# Varying a minibinder against cytochrome c oxidase assembly factor 1 homolog

The target is cytochrome c oxidase assembly factor 1 homolog from Scleractinia.

Target sequence: MYRVPRSQLLNTMFKANFLKKAAISGAVLSIAGAAFFHHKIQANIASQHYYKASVQLLRDHQLASNTLGEPLRFTYMNLSRKDIMINRDIAQVVIPVRGSKAKGNLYSFATRTEDNQWLLERVELDVNQGQQRIKIWPEN

Starting binder: SERNRRILRKARRNLGAFRANLRFNKRVLASLERELRAAEARGPAAAKEIRRAKREIRIFRSLIRGAKRIIALTITMINTVENI

Backbone model:
Amino acid sequence: MYRVPRSQLLNTMFKANFLKKAAISGAVLSIAGAAFFHHKIQANIASQHYYKASVQLLRDHQLASNTLGEPLRFTYMNLSRKDIMINRDIAQVVIPVRGSKAKGNLYSFATRTEDNQWLLERVELDVNQGQQRIKIWPEN
Amino acid sequence: SERNRRILRKARRNLGAFRANLRFNKRVLASLERELRAAEARGPAAAKEIRRAKREIRIFRSLIRGAKRIIALTITMINTVENI
Repeated sequence: MYRVPRSQLLNTMFKANFLKKAAISGAVLSIAGAAFFHHKIQANIASQHYYKASVQLLRDHQLASNTLGEPLRFTYMNLSRKDIMINRDIAQVVIPVRGSKAKGNLYSFATRTEDNQWLLERVELDVNQGQQRIKIWPEN
Repeated sequence: SERNRRILRKARRNLGAFRANLRFNKRVLASLERELRAAEARGPAAAKEIRRAKREIRIFRSLIRGAKRIIALTITMINTVENI
């Protein structure tokens, strides 16, 4: 019958507890890293002309702003949506917005010009999950 | 663009680390499940060990679920950035 020396047994128990703590610490760091990366991607998209222009058009649109109710708050996009597409030629994004009266999704579609600049083609607001759809731009 | 390439490199490095963390947590869970089976075989005299092992198993199952969700989100974000 083989006996493990007492010092070897204590080292094994210490290593097992250390490994558990290391695994938990790794999971916490993974969560923090994912949150940081997610924030950086959201900020990158929010810095684009098509995003800023769409938000400003909504703020300037009296009917839409009154329907949502000021103040307007724009939140992080759900990047898992299949109707979001960004490539070198087009940007199709869905920007969540909350107002004092209602919530909505601001749909923005833009194309990149020959001058490598974004041209905003269409902006629409979907209020309360499809109950109302407001064309923000182009006007008419 | 160079900024987008830097973001992609960081994201892919982080994805590697998230996968390594998932594998490590799975190994710890397997070890805990073996400990639980051994303690259960000893019966009521090991009741304290059984409760501790069950608690730790619940924690690691939760960490594994979280790690899988983080990996899926990171893959989605990489695909999004590759199309910017």

Every structure and binding effect described here is a computed prediction, and none has been measured.

## 1. F60→H and N83→H

Binder F60 rests against target K20, A23 and I24, while binder N83 touches target I86 and shares a backbone hydrogen bond with target N87. What happens when both become histidine?

The variant ranks far lower than the start, which remains the current lead. It cannot be placed reliably on the target. Histidine may be too polar for the patch under F60, but either substitution could be responsible.

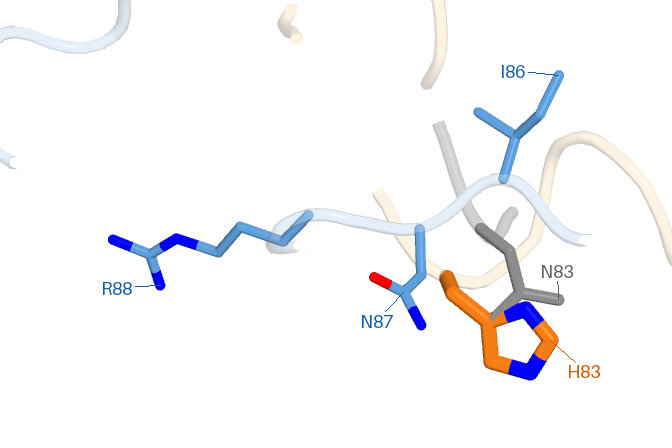
N83→H near target I86, N87 and R88, with the old side chain gray, the new one orange and target residues blue. In every panel, a dashed line is a polar contact in that particular model; the text follows the consensus of the predictions, so the two can differ.

## 2. M77→Y

Binder M77 lies against target F37, H38 and I41. How does a tyrosine fare there?

It ranks about level, so the current lead stands. Y77 keeps target F37 and I41 and exchanges H38 for K40 as the binder shifts. The site seems to accommodate a ring without profiting from it.

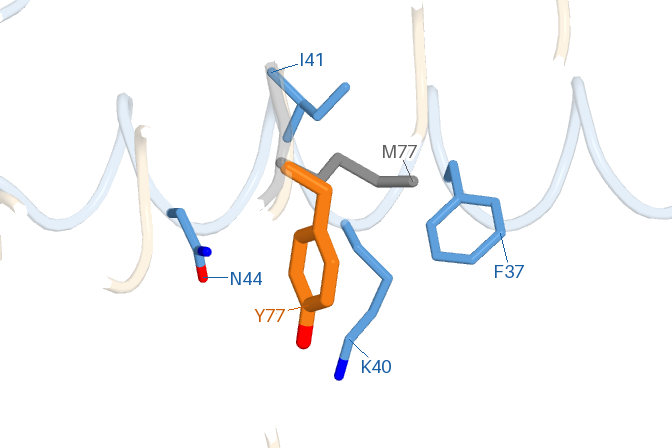
M77→Y near target F37, K40, I41 and N44, with the old binder laid onto the new pose.

## 3. F18→I and N83→L

Binder F18 covers target S30 and A34, and binder N83 meets the target loop at I86 and N87. What comes of making both aliphatic?

The ranking hardly moves, and neither substitution is kept. I18 retains only target S30, while L83 grazes the loop without the backbone hydrogen bond. Unless the effects cancel, neither original residue appears essential.

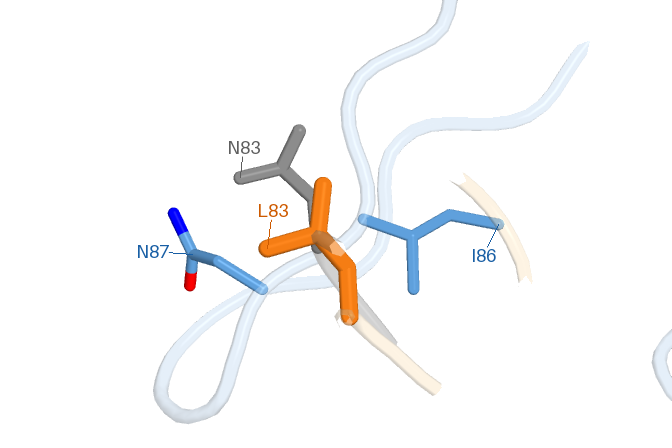
N83→L beside target I86 and N87.

## 4. K10→P and F18→S

In the binder's first helix, K10 has no lasting contact with the target, while F18 sits on target S30 and A34. Where do a proline at 10 and a serine at 18 leave the design?

It ranks higher and becomes the current lead. P10 meets target F37, and S18 only brushes target S30. Binder N14 gains target G33 and F37, binder N21 hydrogen-bonds to the backbone of target A27, and binder I84 loses target I45. Proline often strains a helix, but its nonpolar ring against an aromatic one may repay that cost. The credit cannot be divided between the substitutions.

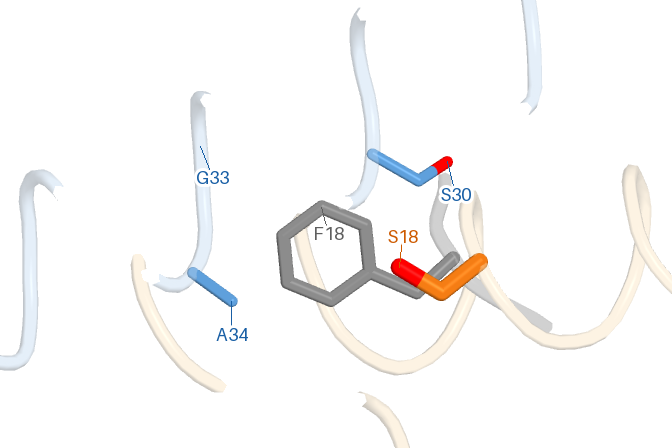
F18→S beside target S30, G33 and A34.

## 5. N25→F

Binder N25 touches target A23 and hydrogen-bonds to its backbone. What does phenylalanine do in its place?

This substitution ranks far lower and is dropped, with no dependable model of the complex. Phenylalanine's side chain cannot make that hydrogen bond, and it is probably too bulky to sit so near the target helix.

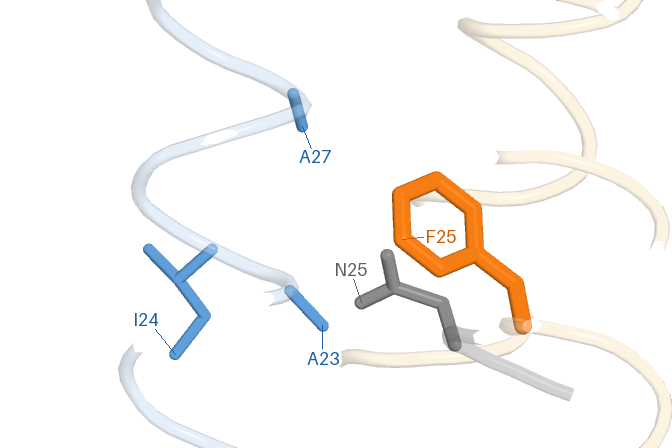
N25→F beside target A23, I24 and A27.

## 6. E56→A and M77→N

Binder E56 forms a salt bridge with target K20, and binder M77 now contacts target H38 and I41. How do the shorter alanine and asparagine compare?

Together they rank far lower, leaving the current lead in place. No clear binding arrangement emerges. Alanine cannot pair with lysine's charge, and asparagine is a polar neighbor for isoleucine, so either could account for the drop.

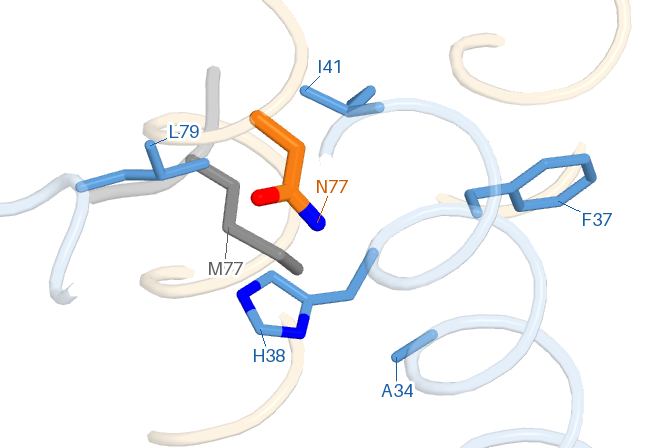
M77→N among target A34, F37, H38, I41 and L79.

## 7. F60→I and T80→I

Binder F60 spans target K20, A23 and I24, whereas binder T80 just grazes target L79. What if both are isoleucine?

The pair ranks lower and is set aside. I80 settles against target L79, but I60 keeps only a faint touch on target A23, and binder N21 and N25 lose hydrogen bonds to the target backbone. The shorter reach at 60 plausibly costs more than the loop contact returns.

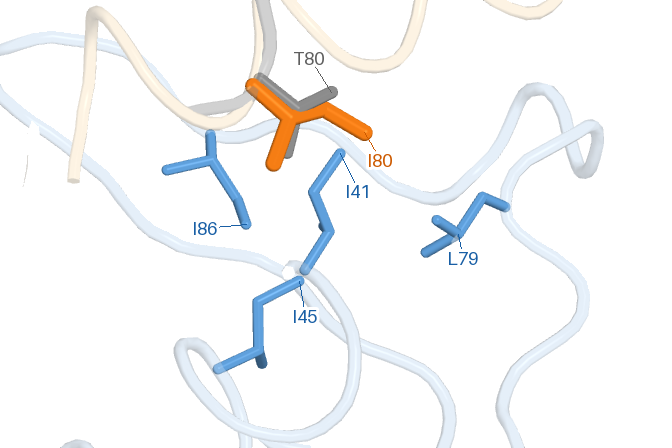
T80→I near target I41, I45, L79 and I86, with the old binder laid onto the new pose.

## 8. A11→W and E56→W

Binder A11 lightly touches target F37, and binder E56 pairs with target K20. What is the effect of tryptophan at both?

The design ranks far lower than the current lead and is discarded. Its position on the target is uncertain. Crowding at 11 and the loss of the negative charge at 56 are both reasonable suspects.

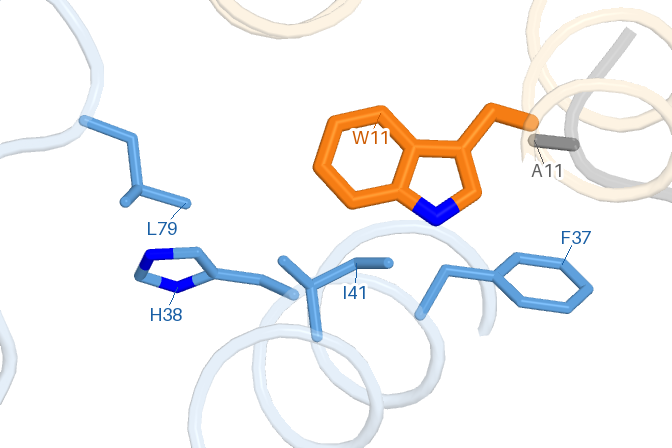
A11→W near target F37, H38, I41 and L79.

## 9. I84→M

The binder's terminal residue, I84, leans on target I86, and their backbones share a hydrogen bond. Does a change to methionine matter?

It ranks far higher, making this the current lead. M84 still contacts target I86, though without the hydrogen bond, and binder T76 gains target L79. A flexible, unbranched chain may fit this hydrophobic corner more easily, but the contacts do not explain so large a gain.

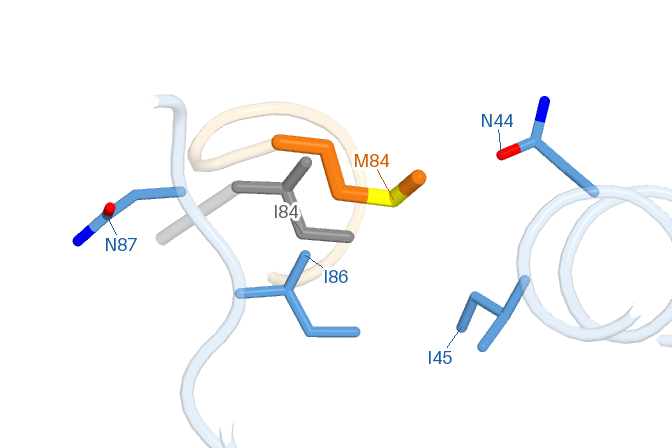
I84→M beside target N44, I45, I86 and N87.

## 10. N14→V and I70→L

Binder N14 contacts target G33 and F37, and binder I70 covers target S30, I31 and A34. How do valine at 14 and leucine at 70 perform?

They rank far lower, and neither is carried forward. V14 only skims target G33 and A34, L70 lacks the contact with target S30, and binder S18 loses a hydrogen bond it had formed with that serine. Valine, branched close to the backbone, may lack asparagine's reach, although leucine could share the blame.

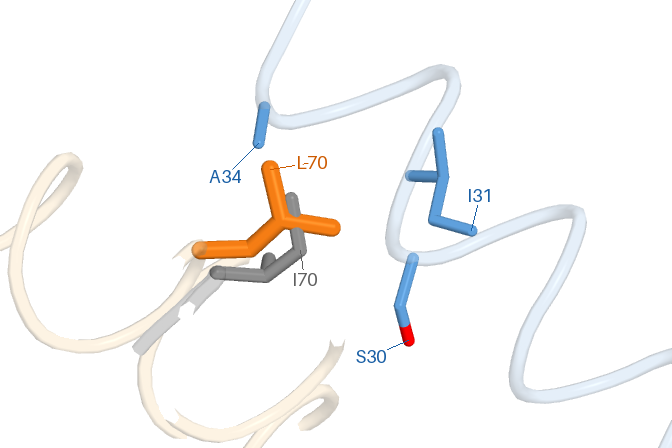
I70→L beside target S30, I31 and A34.

## 11. S18→L

In the current lead, binder S18 hydrogen-bonds to target S30. What follows from trading its hydroxyl for leucine's hydrocarbon?

The variant ranks higher and takes over as the current lead. L18 lies against target S30 and I31, and binder N14 gains hydrogen bonds to the backbone of target S30 and A34, though binder I70 and M77 lose that alanine. Leucine may help by reaching hydrophobic I31, which phenylalanine, isoleucine and serine did not do here.

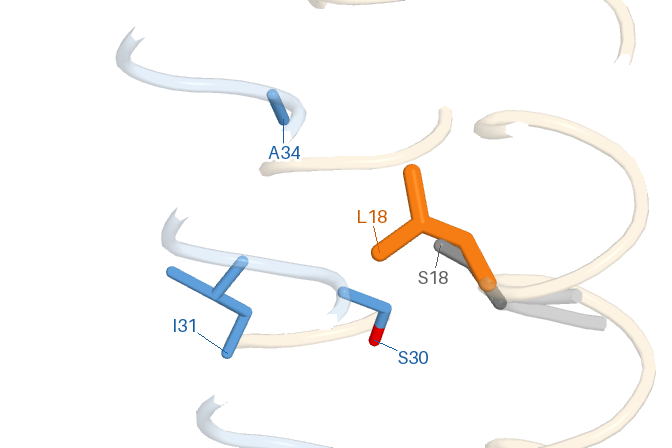
S18→L beside target S30, I31 and A34.

## 12. N21→F and M77→I

Binder N21 sits on target G26 and hydrogen-bonds to its backbone, while binder M77 touches target H38 and I41. What do phenylalanine at 21 and isoleucine at 77 bring?

The result ranks far lower, so the current lead stays. F21 contacts target G26 and A27 without the hydrogen bond, and I77 keeps target H38 but not I41. Losing either the polar anchor or the hydrophobic contact could explain the fall.

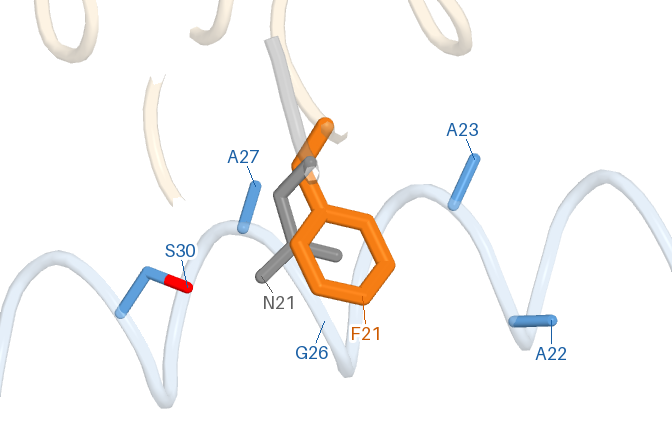
N21→F among target A22, A23, G26, A27 and S30.

## 13. F60→I and M84→Q

Binder F60 still covers target K20, A23 and I24, and binder M84 now meets target I45 and I86. How does the design respond to isoleucine at 60 with glutamine at 84?

It ranks far lower, and both substitutions are dropped. Q84 hydrogen-bonds to target N44 and Y50 and touches Q48 and I86, but leaves I45. I60 again scarcely reaches target A23, and binder N25 again loses its hydrogen bond there. The new polar contacts apparently cannot make up for the lost packing.

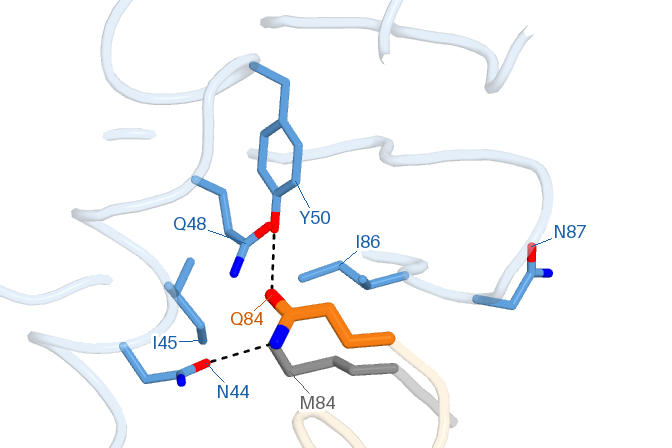
M84→Q among target N44, I45, Q48, Y50, I86 and N87.

## 14. F24→L

Binder F24 rests on target L19, A22 and A23. What changes with the smaller leucine?

The two rank about the same, and F24 is retained. L24 keeps both target alanines, while binder V28 picks up target L19. That compensation may be why the ring seems dispensable.

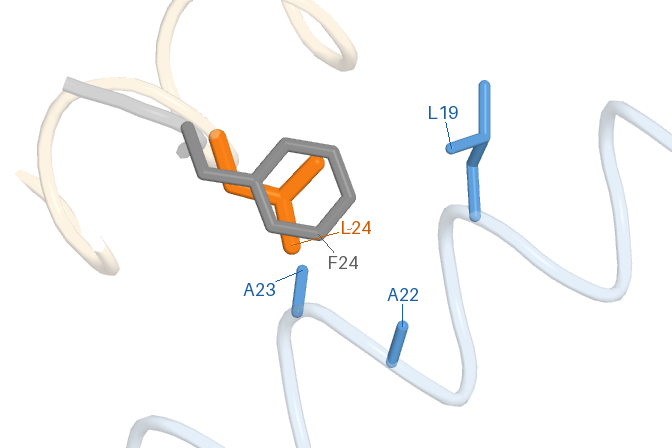
F24→L beside target L19, A22 and A23.

## 15. A67→L and I70→G

Binder A67 makes no consistent contact, and binder I70, a helical turn away, now touches only target I31. What happens when 67 grows to leucine and 70 shrinks to glycine?

This combination ranks higher and becomes the current lead. L67 contacts target A27 and I31, while G70 just skims target A34. Binder N4 gains a hydrogen bond to target N44, and binder T76 reaches target S80. Bulk may fit better at 67, with leucine taking over I31, but neither substitution is tested alone.

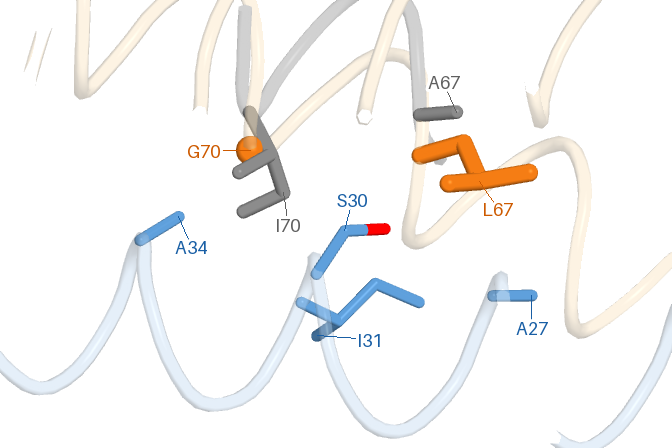
A67→L and I70→G beside target A27, S30, I31 and A34.

## 16. M84→Q

Binder M84 now nestles among target I41, I45 and I86. How does glutamine, similar in length, do as the only substitution?

It ranks lower, and methionine stays. Of those target isoleucines, Q84 holds only I86, which suggests that a polar amide suits this cluster poorly. The steeper drop in trial 13 hints at an added cost from F60→I, although the backgrounds differ.

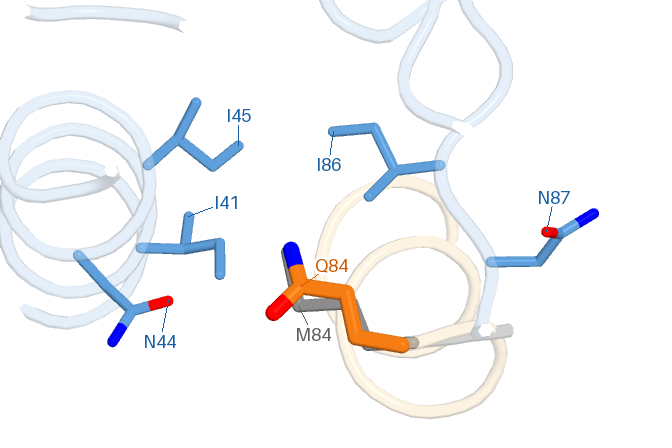
M84→Q among target I41, N44, I45, I86 and N87.

## The best design and what the predictions favor

The best design comes from trial 15 and ranks far higher than the start. It carries K10→P, F18→L (by way of serine), A67→L, I70→G and I84→M.

Final binder: SERNRRILRPARRNLGALRANLRFNKRVLASLERELRAAEARGPAAAKEIRRAKREIRIFRSLIRGLKRGIALTITMINTVENM

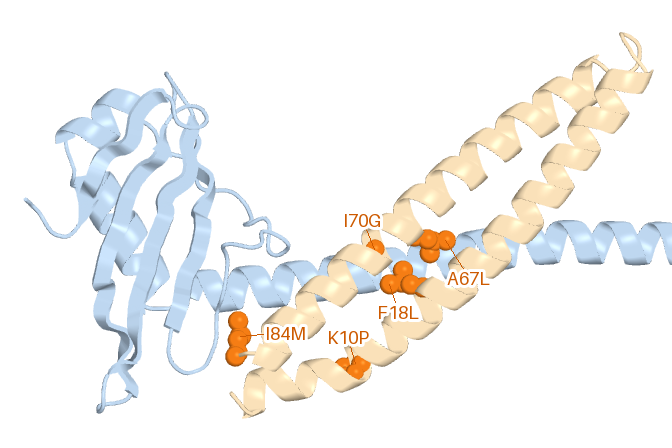
The final complex, with the target pale blue, the binder pale orange and side chains that differ from the start as orange spheres.

The predictions favor two binder helices laying hydrophobic side chains along the target's helical stretch from L19 to I45. The clearest gains in predicted binding come from methionine at binder 84, which ends up among target I41, I45 and I86, and from leucine over serine at binder 18, against target S30 and I31. Binder P10 on target F37 and binder L67 on target A27 and I31 are favored too, though each arrives in a paired substitution.

Where the target's small A23, G26 and S30 leave its backbone accessible, the models favor hydrogen-bonding asparagines at binder 25, 21 and 14, with only N25 tested alone. Paired substitutions also support keeping binder E56 opposite target K20, and binder F60 across target K20, A23 and I24. There is some latitude at binder 24, which accepts leucine, and at 77, which accepts tyrosine.

The predictions argue against phenylalanine at binder 25 and glutamine at 84. Less certainly, they discourage bulky rings at 11 and 21, shorter side chains at 60 and 77, and removing the negative charge at 56.